# Side-chain replacements in a minibinder against CutA

The binder covered a largely hydrophobic face of the divalent-cation tolerance protein CutA from Verrucomicrobia subdivision 6. Two binder helices lay across the target's strands, and a short binder strand paired with a segment near the target's N-terminus.

Target sequence: MKRAGIANLRFFPNSELRNPNSEFRNHNFPKSLTPYMQISILLTTVAQKSDARRLATASLQHRSAACIQIISGIESHYLWKGKKTTSREYLVMAKTTTGRSKSLEKLWQKIHPYDCPELITLSGRAATAYARWVVASVSS

Starting binder, 82 residues: SPREPTPAEQAAADRIRRILEALLRYIEEQMARQASEDGQNQESEEERRMNAELADIIRQMLEMLKNGNYEFDDGDVPFFPQ

All structures and outcomes were computed, with no assay behind them. Each trial made replacements in the binder and was compared with the working design, the best one up to that point.

## Trial 1: E53→V and F72→W

Binder E53, in helix 2, lay against target Y130, and F72, in the strand, against target L9. With E53→V and F72→W, the predicted hold on the target loosened, and neither was kept. Both new residues retained the same partners, so the contacts did not explain the loss.

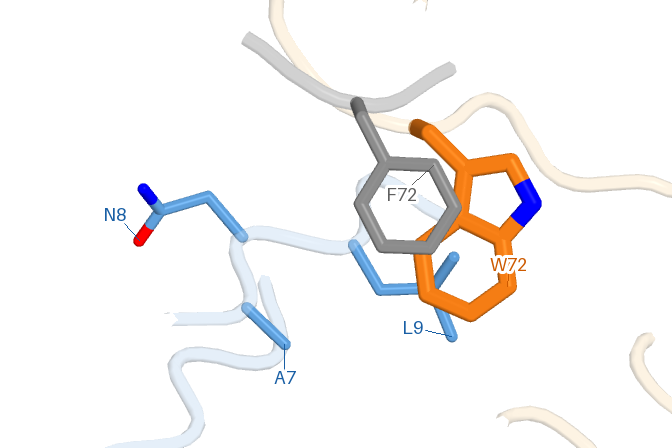
Binder F72→W beside target A7, N8 and L9, with the old side chain gray, the new one orange and target residues blue. In every panel, a dashed line is a polar contact in that particular model; the discussion ignores those that don't recur across predictions.

## Trial 2: Y70→E

The ring of Y70, in the binder strand, rested on target L9 and F11. Predicted binding fell sharply with Y70→E, which was discarded. The variant could not be placed reliably on the target. A carboxylate is costly to bury and was probably a poor substitute for a ring on this nonpolar patch.

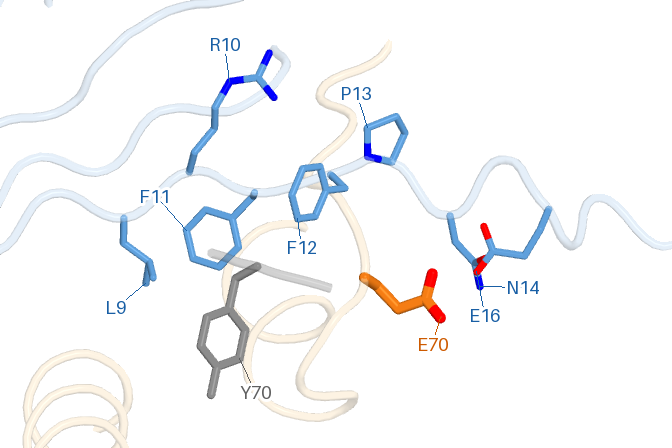
Y70→E, laid onto the earlier pose, with target L9 through N14 and E16.

## Trial 3: N69→Q

Binder loop residue N69 touched target F12 and shared a backbone hydrogen bond with it. The N69→Q variant was predicted to bind no differently, and the working design stood. The longer amide added hydrogen bonds to the F12 backbone and target N14, perhaps worth little where water competes for them.

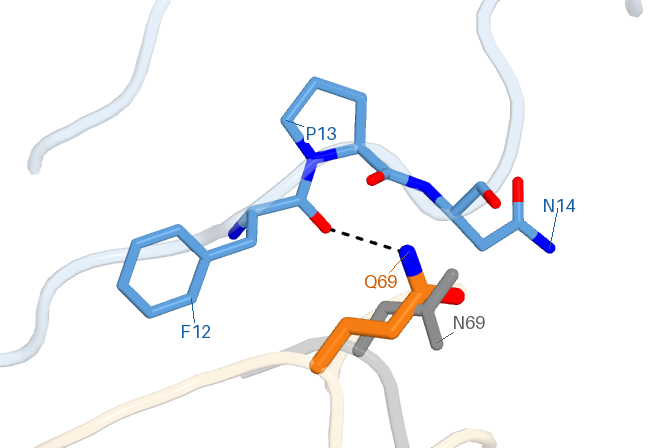
N69→Q with target F12, P13 and N14.

## Trial 4: L23→I and N69→Q

L23, in helix 1, sat against target I71, L91 and M93, and was replaced together with N69, the neighbor of target F12. In a word, the prediction was better, and this became the working design. I23 also reached target L43, while Q69 added a hydrogen bond to the F12 backbone. Since N69→Q alone had been neutral, a closer fit of isoleucine in the hydrophobic cluster was the likelier cause, although L23→I was not tried alone.

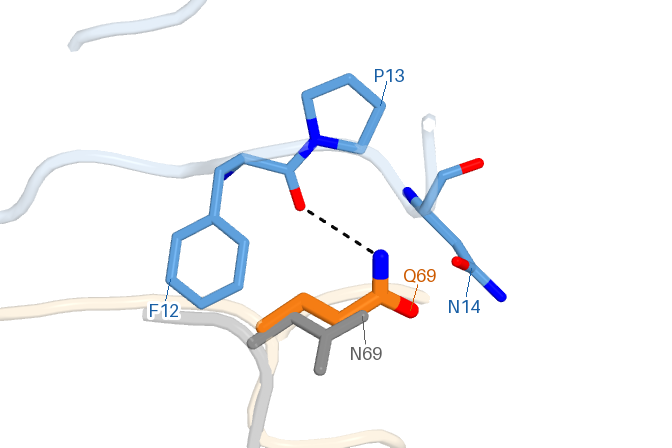
N69→Q, in the double variant, with target F12, P13 and N14.

## Trial 5: Q60→D

Q60, in helix 2, had no lasting contact with the target. With Q60→D, the modelled hold tightened, and the replacement joined I23 and Q69 in the working design. The aspartate lay against target R125 and formed a salt bridge with it. Supplying a charged partner for this arginine probably accounted for the gain.

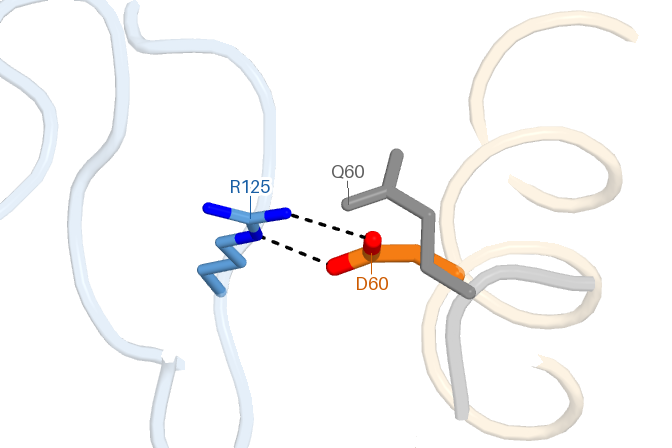
Q60→D with target R125.

## Trial 6: Y26→F and I57→L

Y26, in helix 1, contacted target I71, and I57, in helix 2, contacted target A126 and Y130. Predicted binding went down, and the pair was dropped. F26 stayed on I71, but L57 only grazed target I39, I41, A126 and Y130, and D60 lost its salt bridge. This suggested a poorer fit of helix 2, without isolating either replacement.

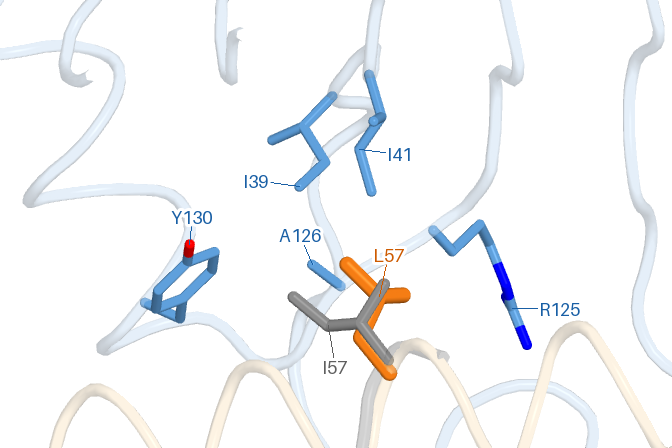
I57→L with target I39, I41, R125, A126 and Y130.

## Trial 7: D76→S

Binder loop residue D76 touched target N8 and hydrogen-bonded to it. The D76→S variant was expected to bind about equally well and was not adopted. Serine made no persistent contact, suggesting that this peripheral bond contributed little.

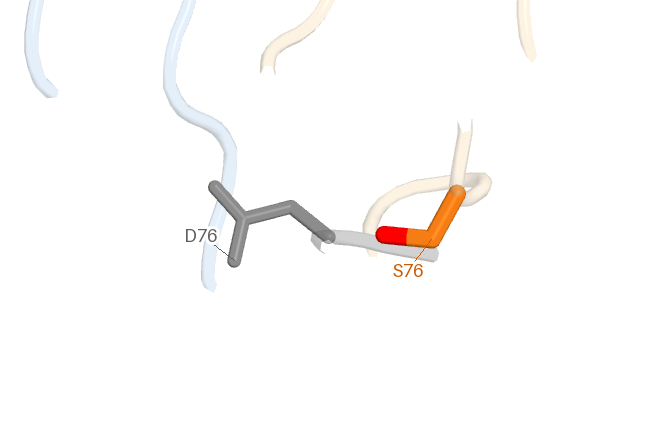
D76→S, with the old binder laid onto the new pose and no target residue close enough to draw.

## Trial 8: L54→M and V77→T

L54, in helix 2, leaned on target K95, while loop residue V77 brushed target I6. The predicted effect was neutral, and neither was retained. M54 extended to target I41 and M93, and T77 still only brushed I6. Packing lost at binder D60 and M64 may have offset the added reach.

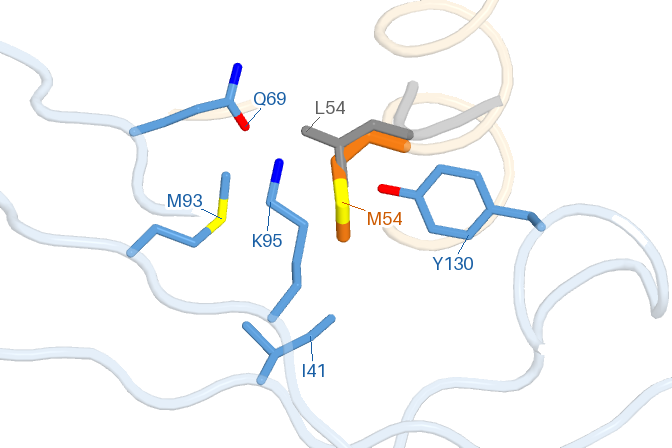
L54→M with target I41, Q69, M93, K95 and Y130.

## Trial 9: E53→Q and L65→R

In helix 2, E53 adjoined target Y130 and L65 adjoined target F11. With E53→Q and L65→R, the predicted hold loosened greatly, and both were discarded. Q53 remained on Y130, but R65 found no stable partner, the binder shifted, and its M61 and M64 also left F11. A charge disrupting this hydrophobic cluster was a plausible cause, though the two replacements were not separated.

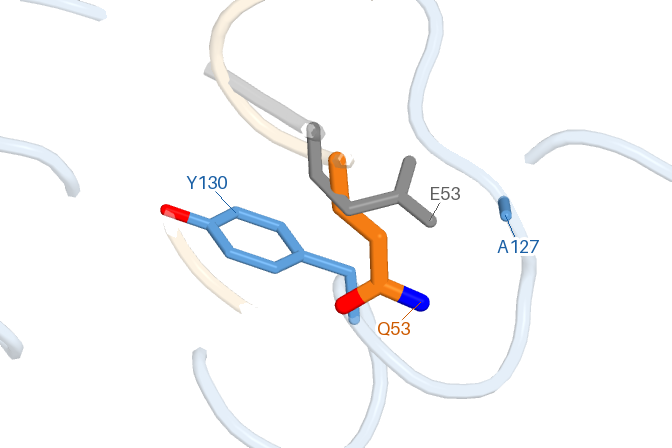
E53→Q with target A127 and Y130.

## Trial 10: V77→T

V77, which only skimmed target I6, was now replaced alone. Computed binding was flat, and valine stayed. Threonine, similar in shape but polar, made equally slight contact, so the target probably sensed little difference.

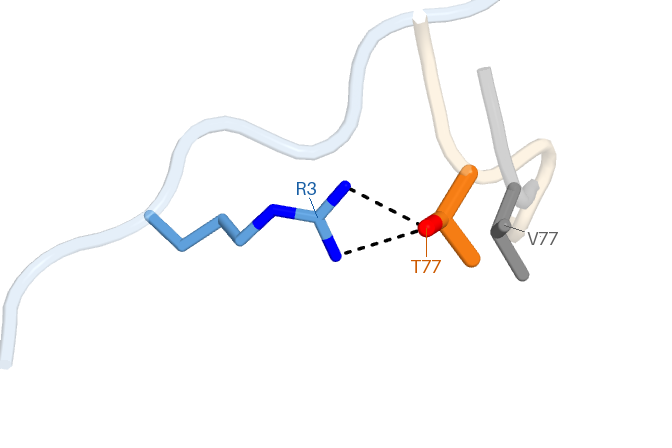
V77→T with target R3.

## Trial 11: I57→L

I57, seated against target A126 and Y130, was also replaced alone. This variant was predicted to bind worse and was set aside. Leucine exchanged those partners for target I39, while binder M50 lost target W133 and L54 lost target K95. As the two residues differ only in branching, shape probably mattered here beyond hydrophobicity.

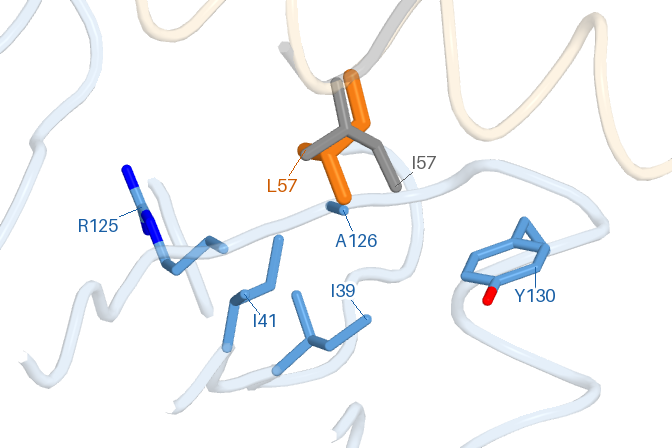
I57→L alone, with target I39, I41, R125, A126 and Y130.

## Trial 12: D73→W and F80→R

Binder D73 touched target N8 and shared a backbone hydrogen bond with it, while F80, in the tail, contacted target G5, A7, E118 and I120. The prediction was neutral overall, leaving the working design unchanged. W73 preserved the backbone bond, which needs no particular side chain. R80 made no lasting contact, suggesting that the packing of F80 was dispensable, unless tryptophan compensated.

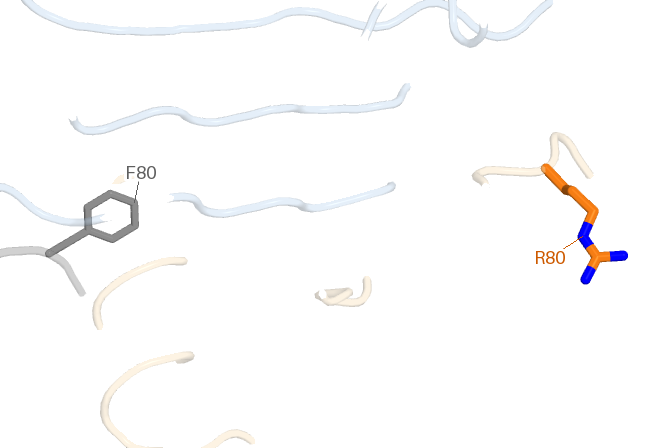
F80→R, with the old binder laid onto the new pose and no target residue close enough to draw.

## Trial 13: M50→Q and Y70→F

M50, in helix 2, lay on target Y130 and W133, and Y70 on target L9 and F11. With M50→Q and Y70→F, the modelled hold was essentially unchanged, and neither was carried forward. Q50 retained only W133, whereas F70 kept both partners. Taken with Y70→E, this suggested that the ring mattered and its hydroxyl did not.

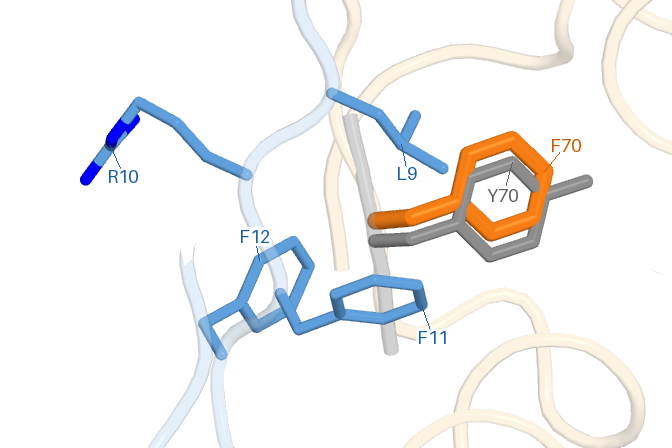
Y70→F with target L9, R10, F11 and F12.

## Trial 14: L54→F

L54, next to target K95, was replaced with an aromatic residue. Predicted binding stayed level, and leucine was retained. F54 additionally reached target I41, M93 and Y130. As with methionine, the site seemed to accommodate a larger hydrophobic group without rewarding it.

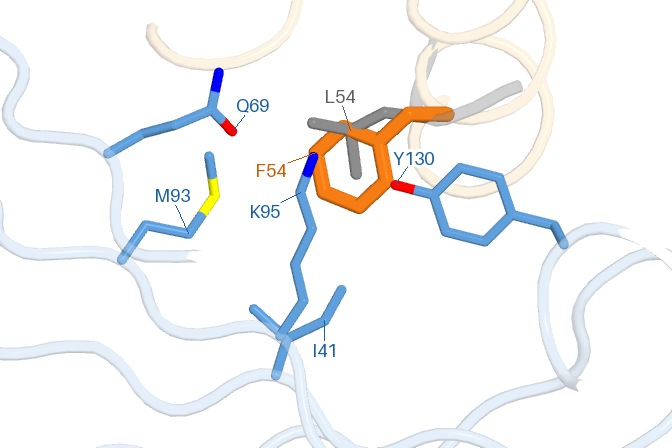
L54→F with target I41, Q69, M93, K95 and Y130.

## Trial 15: Q69→N and D76→G

Binder Q69 touched and hydrogen-bonded to target F12, as D76 did with target N8. The variant was computed to bind no differently and was not kept. N69 retained only the bond between backbones, and G76 lost contact, while binder E53 gained polar contacts with target R18 and A127. Consistent with earlier trials, neither loop side chain appeared essential.

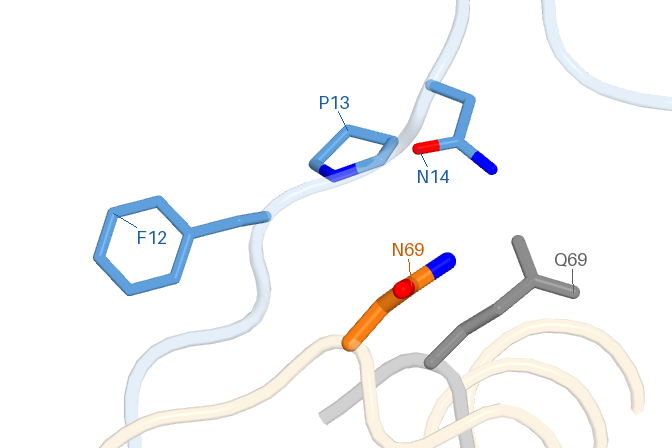
Q69→N with target F12, P13 and N14.

## Trial 16: P78→F

P78, in the binder tail, made only glancing contact with target I6. The predicted result of P78→F was neutral, so proline stayed. The new ring settled on target A7, whose small side chain may have offered too little surface to matter.

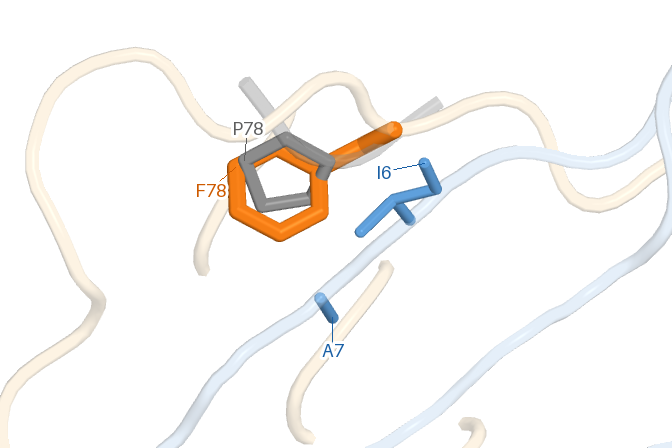
P78→F with target I6 and A7.

## Trial 17: I57→L and F79→N

I57 contacted target A126 and Y130, while F79, in the tail, touched target A4 and shared a backbone hydrogen bond with target G5. With I57→L and F79→N, the predicted hold loosened, and both were dropped. L57 again moved to target I39, N79 disengaged, and the D60 salt bridge disappeared. I57→L had been unfavorable alone, so F79→N need not have contributed.

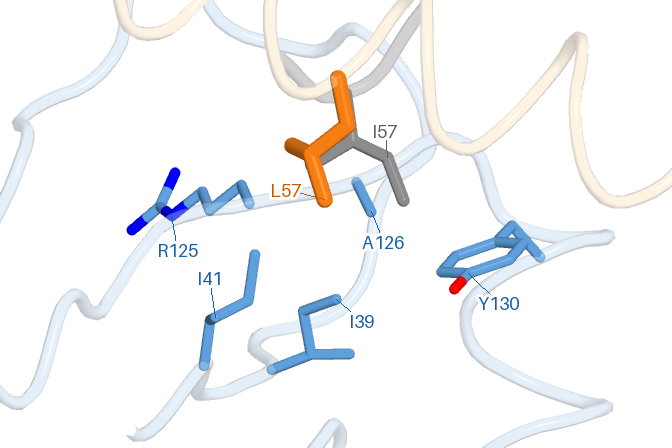
I57→L, in the double variant, with target I39, I41, R125, A126 and Y130.

## Trial 18: F80→M and P81→I

Binder F80 lay against target G5, A7, E118 and I120, whereas P81 had no regular partner. Predicted binding was flat, and the working design was retained. M80 only grazed target A4, and I81 met target K2 and R3. The tail apparently could trade contacts at little cost.

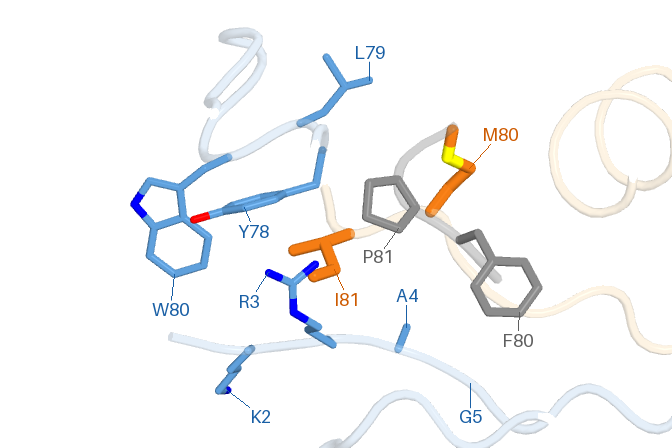
F80→M and P81→I with target K2 through G5, Y78, L79 and W80.

## The final design

The best design came from trial 5 and carried L23→I, Q60→D and N69→Q. It was predicted to bind far better than the starting binder, with a confidently modelled interface.

Final binder: SPREPTPAEQAAADRIRRILEAILRYIEEQMARQASEDGQNQESEEERRMNAELADIIRDMLEMLKNGQYEFDDGDVPFFPQ

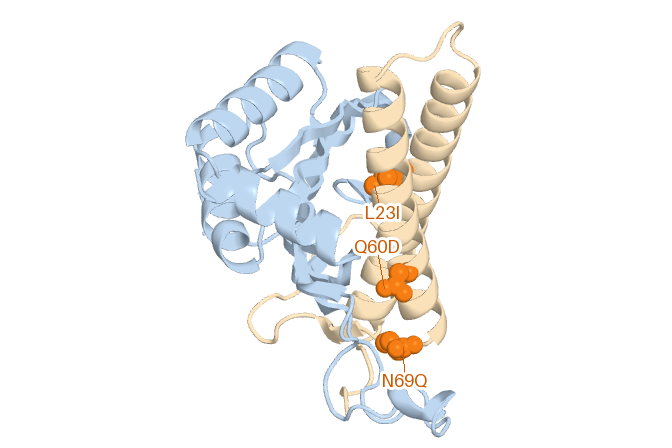
The final complex, with the target pale blue, the binder pale orange and side chains differing from the start as orange spheres.

## What the predictions favor against this target

The predictions favored hydrophobic cover for target L9 and F11, with an aromatic ring at binder position 70 and nonpolar M61, M64 and L65 around F11. They also favored isoleucine at binder position 57, against target A126 and Y130, aspartate at 60, opposite target R125, and probably isoleucine at 23, among target L43, I71, L91 and M93. Backbone bonds from binder positions 69, 71 and 73 to target F12, R10 and N8 aligned the strand. Binder R15, I16, I19 and L20 contacted target E118, I120, L122 and L91 but were never varied.

The replacements to avoid were glutamate at binder position 70, leucine at 57 and, less certainly, arginine at 65. The pair E53→V and F72→W was also unfavorable. Extra bulk at 54, and most changes in the loop and tail from 73 onward, made little predicted difference even when they added contacts.